The target was an ACT domain-containing protein from Rhizobium ruizarguesonis, and the sequence used may represent just one domain of it. The site was a mostly helical surface, combining small and nonpolar side chains with several acidic ones. The binder was a nanobody of 114 residues, numbered sequentially here rather than by an antibody convention.

Target sequence: MVGVILKRQHGEYAIAQLPVLSPIPSWCDGDGFVSVSRGADELSVICLKNRVPARVTSEGDWACFKLEGPISPNESGSIHSIVGQVAENGIEVFVVSTFGGEYIFVRNRDAAASIDCLMAAGHHVT

Starting nanobody: QVQLVETGGGLVQPGGSLRLSCTASGFDFGKRTMTWYRQAPGKQRELVAVITGKEGLTNYTDSVRGRFTISRDNTKNMVYLQMNSLKPEDTAVYYCNVVKNESWGQGTQVTVSS

The predicted pose of the binder on its target:
Amino acid sequence: MVGVILKRQHGEYAIAQLPVLSPIPSWCDGDGFVSVSRGADELSVICLKNRVPARVTSEGDWACFKLEGPISPNESGSIHSIVGQVAENGIEVFVVSTFGGEYIFVRNRDAAASIDCLMAAGHHVT
Amino acid sequence: QVQLVETGGGLVQPGGSLRLSCTASGFDFGKRTMTWYRQAPGKQRELVAVITGKEGLTNYTDSVRGRFTISRDNTKNMVYLQMNSLKPEDTAVYYCNVVKNESWGQGTQVTVSS
């Protein structure tokens, strides 16, 4: 088991849904993690919940953990293992991968349970 | 419905040992991460030990590391806490739980006193 360092990101996140041809909304830009994905059927935005306008269809309240890297610098952590440890305990989880790493989202109400699972599995959560 | 029954507590002198048991039902025990927490009078409930379901990996709060051992028996749906080298500061009600569950059993009292 390769332990990793996970850093809890400040704030609560939401996933917002906009029509597929919408321009990227200026309200999503700001502090914290921002992800914009244009698929075939929608424009999806992840950002801090407080920036999402009330009229926009969205789903909160997500806690965010950033994968900082392995505890042992010569080894790579497995995102699949981390997701498995959380999901096997009935916790809803999703991941956004970027060039620089991975961001793991759980419901805010499940953040404490997620930390327990991850610590049991040998991960360090800061 | 999740059911958790803790047993094995008692009065013991410093340096002594106790083994706590937890009988669990109402969920898929073999896959779930199980915990022991404790609550001393006037204090918040705190994590003591945790064990994963699939791989049986364990972790401990620093104050008990090396003295306590968490284990499980998936055939009996039981979790154990072997407590050695007990100290007065280990005096508390001990609770087992499954992660994500918000309900607690009655717990079992451990008292370490000379």

Structures and outcomes alike were computed, not measured, with each effect drawn from a comparison of modelled interfaces.

In the starting complex, Arg32 and Thr33 of the nanobody's CDR1 hydrogen-bonded to target Asn89, and framework Tyr37 to target Asp116. In CDR2, Val50, Thr52 and Leu57 covered the target's Ala120, Ala121 and Met1, while Lys54 paired with target Glu88 and Asn59 bonded to the backbone of target Met119. CDR3 placed Val99 against target Asn89 and Cys117, and Lys100 beside target Asp110. Each mutant was built on, and compared with, the best design so far, called the baseline.

## Thr33→Ile

Thr33→Ile was predicted to be strongly affinity-reducing. The binder's threonine had hydrogen-bonded to target Asn89 through both its backbone and its side chain, and the mutant could not be placed reliably on the target. Isoleucine keeps the branched shape but replaces the hydroxyl with a larger nonpolar group, so a lost bond, crowding or both may have been responsible.

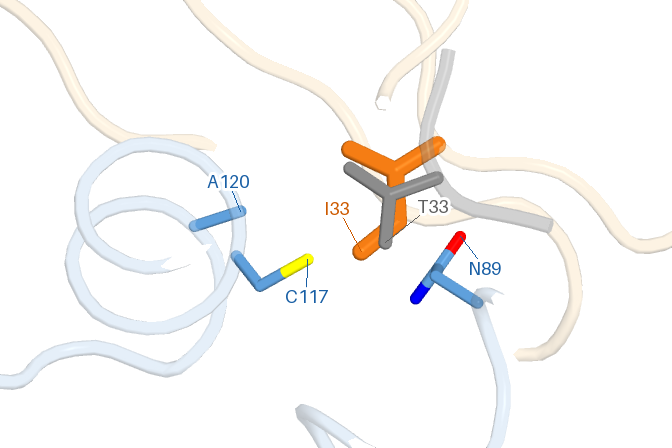
Thr33→Ile near target Asn89, Cys117 and Ala120, with the old side chain in gray, the new one in orange and target residues in blue. Dashes in these pictures mark polar contacts in a single prediction; the description keeps to bonds found in a majority of the models.

## Lys31→His

With Lys31→His applied to the binder, predicted binding stayed about flat. Lysine and histidine both only grazed target Glu88 and Asn89, which suggested that the positive charge had contributed little. New packing of binder Thr35 on target Asp116, and of binder Leu47 on target Met119, brought no net benefit. The mutation was not kept.

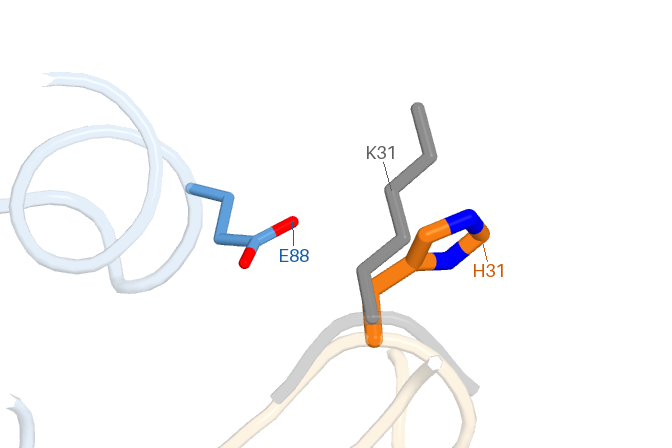
Lys31→His beside target Glu88.

## Arg32→Gly

Incorporating Arg32→Gly sharply reduced predicted affinity. The binder's arginine had lain against target Asn89 and hydrogen-bonded to both its backbone and its side chain. With glycine, no dependable binding mode emerged. Removing the side chain gives up those interactions and may also loosen CDR1.

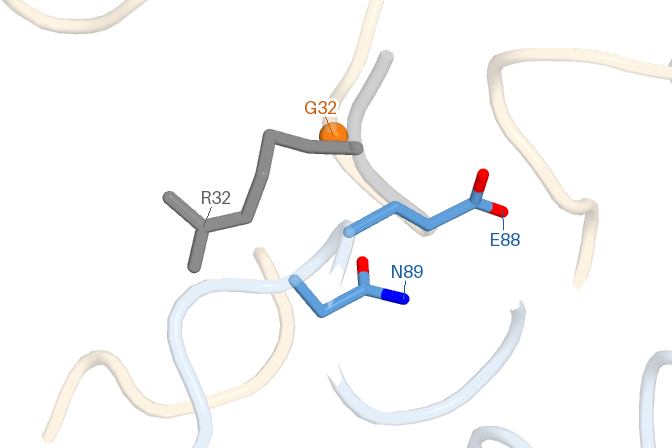
Arg32→Gly beside target Glu88 and Asn89.

## Lys31→Glu/Arg32→Lys

Versus the baseline, the Lys31→Glu/Arg32→Lys mutant was predicted to be a much weaker binder. Its position on the target was uncertain, leaving no new contacts to interpret. Glutamate could have been repelled by nearby target Glu88, and lysine might not have reproduced arginine's bonds to target Asn89, but this mutant could not separate the two effects.

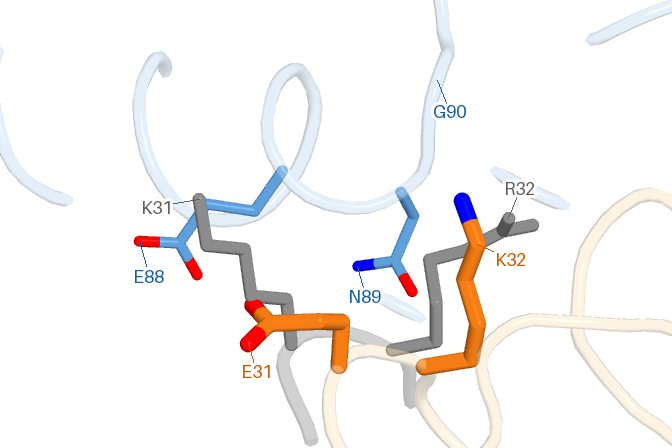
Lys31→Glu/Arg32→Lys near target Glu88, Asn89 and Gly90.

## Leu57→Val

Judged against the baseline, the Leu57→Val mutant's modelled hold was far looser. The binder's leucine had rested on target Met1 and Ala121, whereas the mutant found no convincing orientation. Valine is also hydrophobic, but it is shorter and branches closer to the backbone, so it may have lacked the reach to cover this edge of the site.

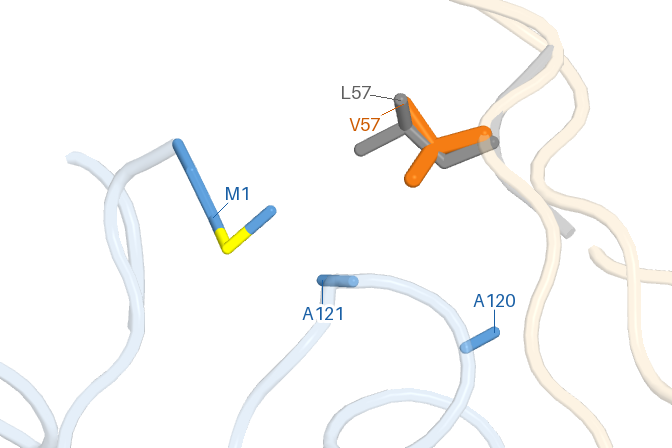
Leu57→Val near target Met1, Ala120 and Ala121.

## Arg32→Lys

The Arg32→Lys mutant, modelled with the target, appeared to be a far weaker binder. Arginine's hydrogen bonds and packing at target Asn89 gave way to a complex with no reliable arrangement. This mutation was therefore enough to reproduce the earlier loss without Lys31→Glu. Lysine preserves the charge but lacks the flat guanidinium group, suggesting that charge alone did not suffice.

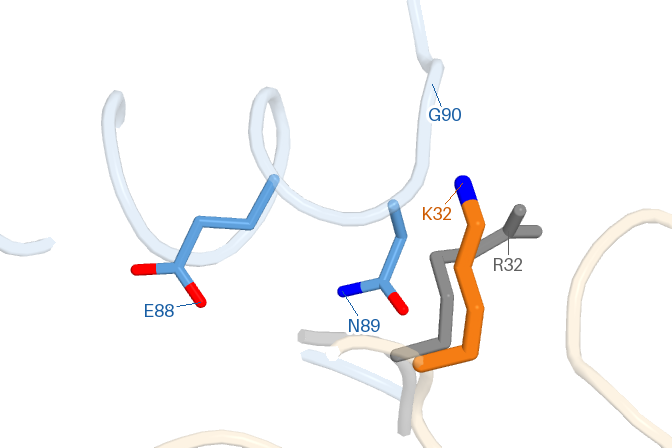
Arg32→Lys near target Glu88, Asn89 and Gly90.

## Lys54→Arg/Asn59→Tyr

Lys54→Arg/Asn59→Tyr was predicted to be affinity-reducing. Arginine at binder position 54 maintained the salt bridge to target Glu88. At position 59, asparagine's hydrogen bond to the backbone of target Met119 was exchanged for tyrosine packing on Met119 and Ala120. Both new side chains had plausible partners, so the contacts did not reveal which was at fault. The starting design remained the baseline.

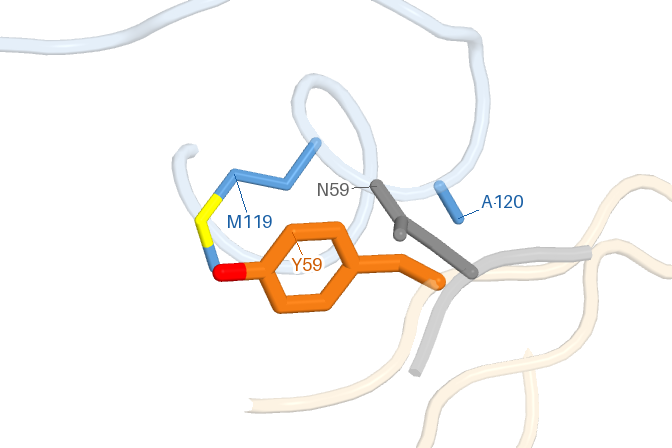
Asn59→Tyr, from the Lys54→Arg/Asn59→Tyr mutant, beside target Met119 and Ala120.

## Lys31→Ile/Val50→Ala

When Lys31→Ile/Val50→Ala was applied, predicted binding went up. The binder's new Ile31 only brushed target Glu88 and Asn89, as lysine had, and Ala50 still met target Ala120 despite its smaller size. Elsewhere, binder Lys54 gained packing against target Glu88, and binder Val99 against target Ala113.

A smaller residue opposite Ala120 may have let the surfaces settle closer together, although neither mutation was tested alone. Both were carried forward as the new baseline.

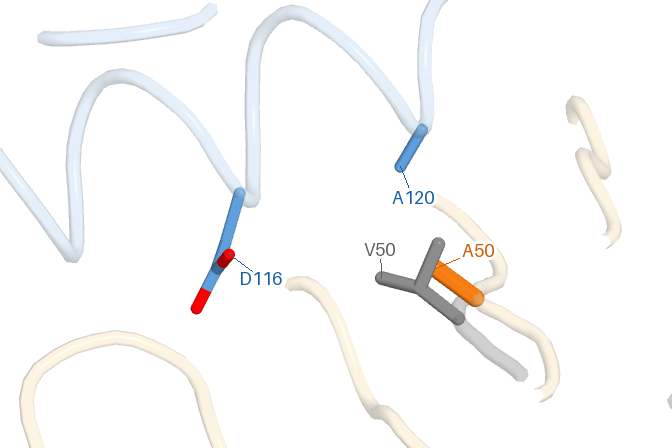
Val50→Ala, from the Lys31→Ile/Val50→Ala mutant, near target Asp116 and Ala120.

## Ile31→Lys/Leu57→Phe

Incorporating Ile31→Lys/Leu57→Phe did not appreciably alter predicted affinity. The restored lysine remained on the fringe of target Glu88 and Asn89. Phenylalanine kept leucine's contact with target Ala121 but not the one with target Met1.

Unless the mutations offset each other, Ile31 was dispensable and binder position 57 could accept a larger hydrophobic group, in contrast to the shorter valine. Neither mutation was retained.

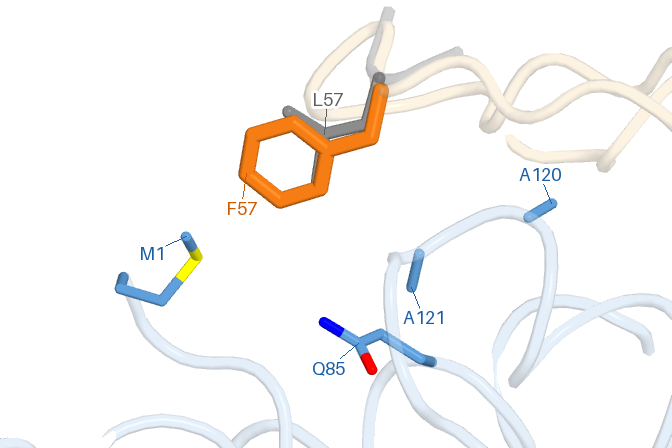
Leu57→Phe, from the Ile31→Lys/Leu57→Phe mutant, near target Met1, Gln85, Ala120 and Ala121.

## Asn59→Tyr

Versus the baseline, the Asn59→Tyr mutant was predicted to be the stronger binder. Asparagine had bonded to the backbone of target Met119 and touched both Met119 and Ala120; tyrosine simply packed against Met119. An aromatic ring is a good partner for methionine's flexible, sulfur-containing side chain, which may have outweighed the lost bond.

The other changes did not explain the gain. Binder Arg32 lost its bond to the side chain of target Asn89, while binder Lys100 lost a bond to the backbone of target Gly90 and came near the like-charged target Arg109. Tyrosine's earlier, poorer showing could have reflected either Lys54→Arg or the different residues at binder positions 31 and 50. Tyr59 joined Ile31 and Ala50 in the baseline.

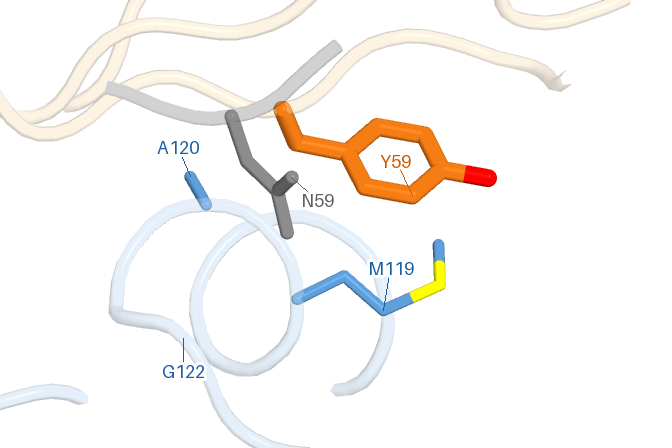
Asn59→Tyr near target Met119, Ala120 and Gly122.

## Lys100→Ser

Against this baseline, the Lys100→Ser mutant's modelled hold was much looser. The binder's lysine had lain along target Gly90 and formed a salt bridge with target Asp110. Serine made only glancing contact with target Asn89, Ile91 and Ala113. Any relief from repulsion by target Arg109 was apparently small beside the loss of the long side chain and its charge pairing.

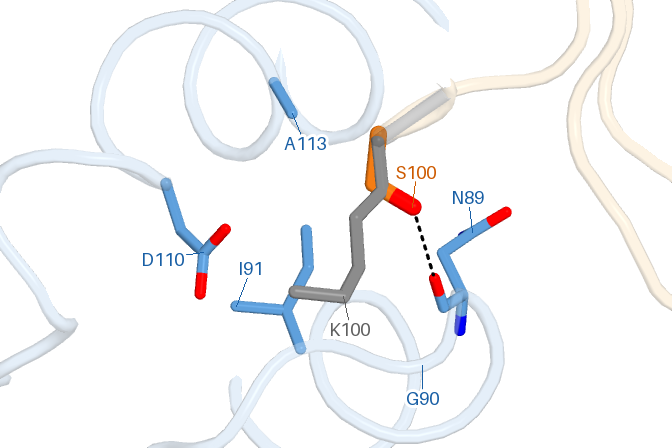
Lys100→Ser among target Asn89, Gly90, Ile91, Asp110 and Ala113.

## Thr35→Ser/Tyr59→Phe

Modelled in complex, the Thr35→Ser/Tyr59→Phe mutant seemed a much weaker binder. The binder's Thr35 had lightly touched target Asp116, while serine had no consistent partner. Phenylalanine still packed on target Met119, but the nanobody shifted on the target. The missing threonine methyl or tyrosine hydroxyl may have helped set its orientation, though the pair left open which mattered.

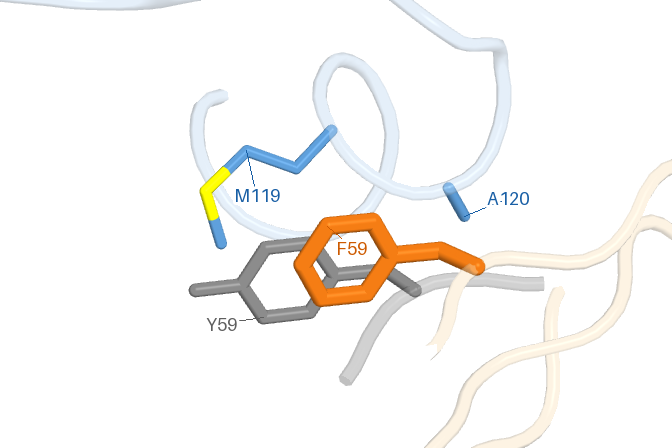
Tyr59→Phe, from the Thr35→Ser/Tyr59→Phe mutant, beside target Met119 and Ala120.

## Arg32→Lys with Ile31, Ala50 and Tyr59

On the updated baseline, Arg32→Lys was predicted to be strongly affinity-reducing. This time the contacts could be read: like arginine, lysine packed on target Asn89 and bonded to its backbone. However, binder Val99 lost its packing against target Ala113 and Cys117. Arginine may thus have helped seat the neighbouring CDR3 in a way that the same charge and local bond could not.

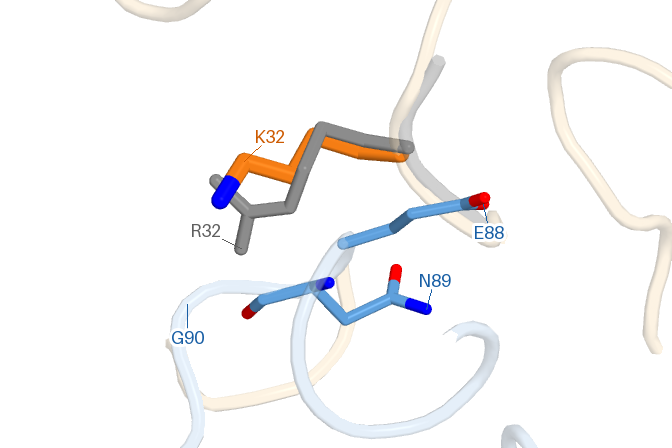
Arg32→Lys in the updated baseline, near target Glu88, Asn89 and Gly90.

## Arg32→Leu

With Arg32→Leu applied, predicted binding went down. Leucine preserved the packing on target Asn89 but could not supply arginine's bond to its backbone. Binder Val99 lost contact with target Cys117. Binder Lys100 traded packing on target Gly90 for a bond to its backbone, packed on target Asp110 and moved away from target Arg109.

The penalty was smaller than for lysine, again arguing against charge as the main requirement. Arginine's particular shape and bonding seemed the better explanation, and it was kept.

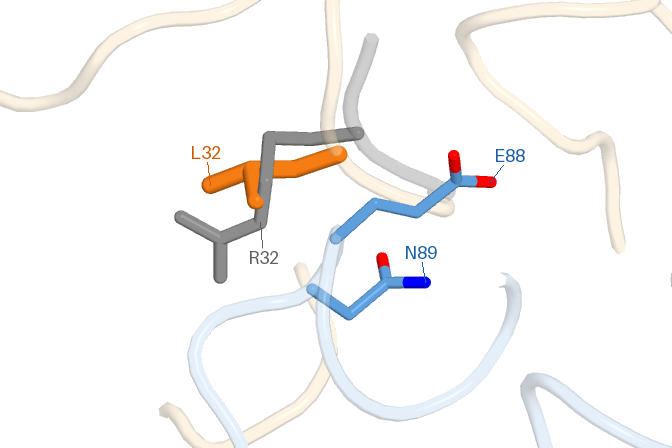
Arg32→Leu beside target Glu88 and Asn89.

## Ile51→Leu/Tyr59→Phe

Incorporating Ile51→Leu/Tyr59→Phe reduced predicted affinity. The binder's slight contact from position 51 to target Ala120 disappeared, while phenylalanine stayed against target Met119. Binder Glu55 gained a hydrogen bond to target Gln85 but also approached the like-charged target Glu88, and binder Lys100 drew away from target Arg109.

Both mutants containing Phe59 had fared poorly, which hinted at a role for the tyrosine hydroxyl. However, no hydrogen bond from it to the target was seen, and each mutant carried a second mutation.

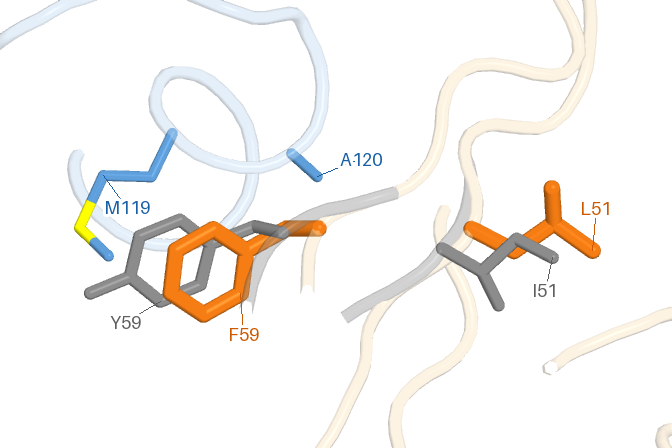
Ile51→Leu/Tyr59→Phe near target Met119 and Ala120.

## Thr52→Ser

Versus the baseline, the Thr52→Ser mutant was predicted to be about an equally good binder. Threonine had packed on target Ala120 and Ala121, whereas serine only skimmed Ala120. The packing provided by that methyl group apparently counted for little. With no gain from the exchange, the binder kept Thr52.

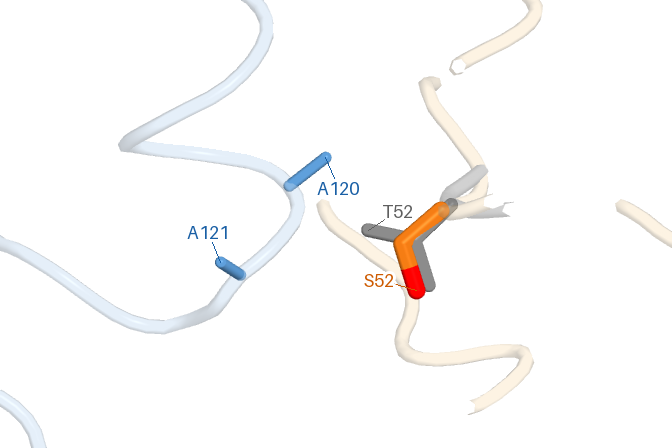
Thr52→Ser beside target Ala120 and Ala121.

## Thr33→Ser

Judged against the baseline, the Thr33→Ser mutant's predicted hold was far looser. The binder's threonine had combined hydrogen bonds to target Asn89 with packing on target Cys117, and the serine mutant could not be positioned with confidence.

Serine kept the hydroxyl without the branch, while isoleucine had kept the branch without the hydroxyl. Together they suggested that this position needed both features in a compact side chain. The same loss of a methyl group had been harmless in the model at binder position 52.

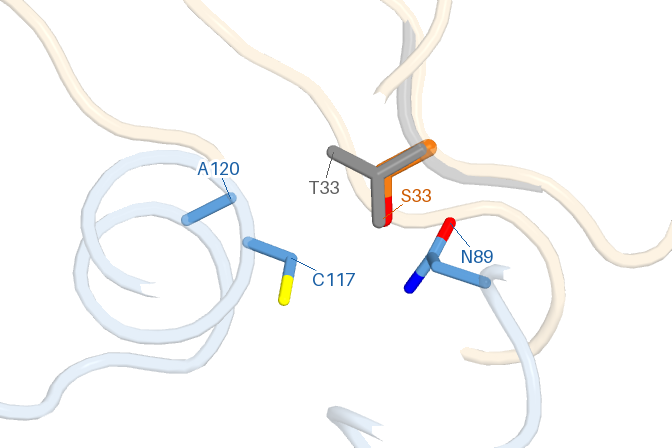
Thr33→Ser, with the mutant laid onto the baseline's pose, near target Asn89, Cys117 and Ala120.

## Ile31→Phe/Tyr59→Thr

The Ile31→Phe/Tyr59→Thr mutant, modelled with the target, appeared to be a much weaker binder. Phenylalanine packed on target Glu88, which isoleucine had only grazed, and threonine touched target Ala120 instead of covering target Met119. Binder Tyr37 lost its hydrogen bond to target Asp116, and binder Lys100 lost its packing on target Gly90 and its proximity to target Arg109.

New contacts from binder Glu55, Leu57 and Lys100 to target Gln85, Met1 and the Gly90 backbone, respectively, did not compensate. Losing the ring at position 59 was a plausible cause, but added bulk at 31 could also have disturbed the fit. Neither mutation was kept.

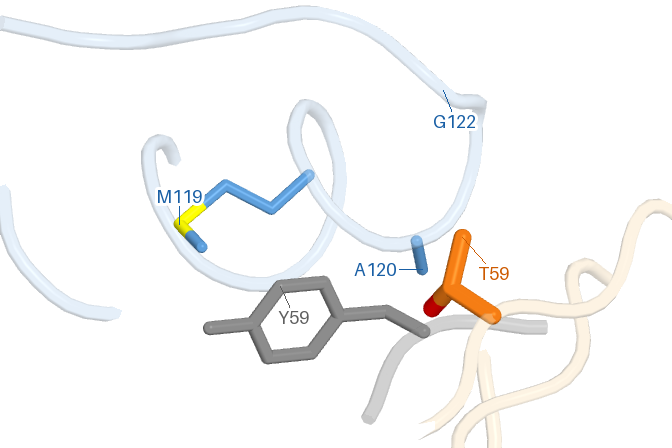
Tyr59→Thr, from the Ile31→Phe/Tyr59→Thr mutant, near target Met119, Ala120 and Gly122.

## The resulting design

The best design carried Lys31→Ile/Val50→Ala/Asn59→Tyr. It was predicted to bind far better than the starting nanobody, with moderate confidence in the modelled interface.

Final sequence: QVQLVETGGGLVQPGGSLRLSCTASGFDFGIRTMTWYRQAPGKQRELVAAITGKEGLTYYTDSVRGRFTISRDNTKNMVYLQMNSLKPEDTAVYYCNVVKNESWGQGTQVTVSS

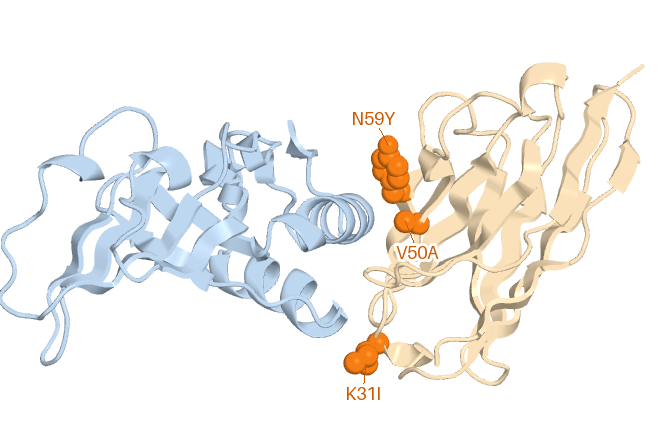
The whole final complex, with the target in pale blue, the binder in pale orange and side chains that differ from the start as orange spheres.

## What the target wanted

The predictions favored binder Arg32 and Thr33 around target Asn89, where every replacement tried was costly, including lysine for arginine and serine for threonine. They also favored a long, positive side chain at binder position 100, reaching target Asp110 despite the nearby Arg109. The best design also kept binder Val99 against target Asn89, Ala113 and Cys117, Tyr37 bonded to target Asp116, and Lys54 paired with target Glu88, although none of these was mutated alone.

Over the target's Met119, Ala120 and Ala121, the models preferred tyrosine at binder position 59 and a hydrophobic residue with at least leucine's reach at 57. A small residue at 50 was probably helpful, though never isolated. Binder position 52 accepted serine, and 31 appeared to tolerate lysine, histidine or isoleucine. The changes to avoid, by these predictions, were replacing Arg32 or Thr33, shortening Leu57 or Lys100 and, less certainly, giving up Tyr59.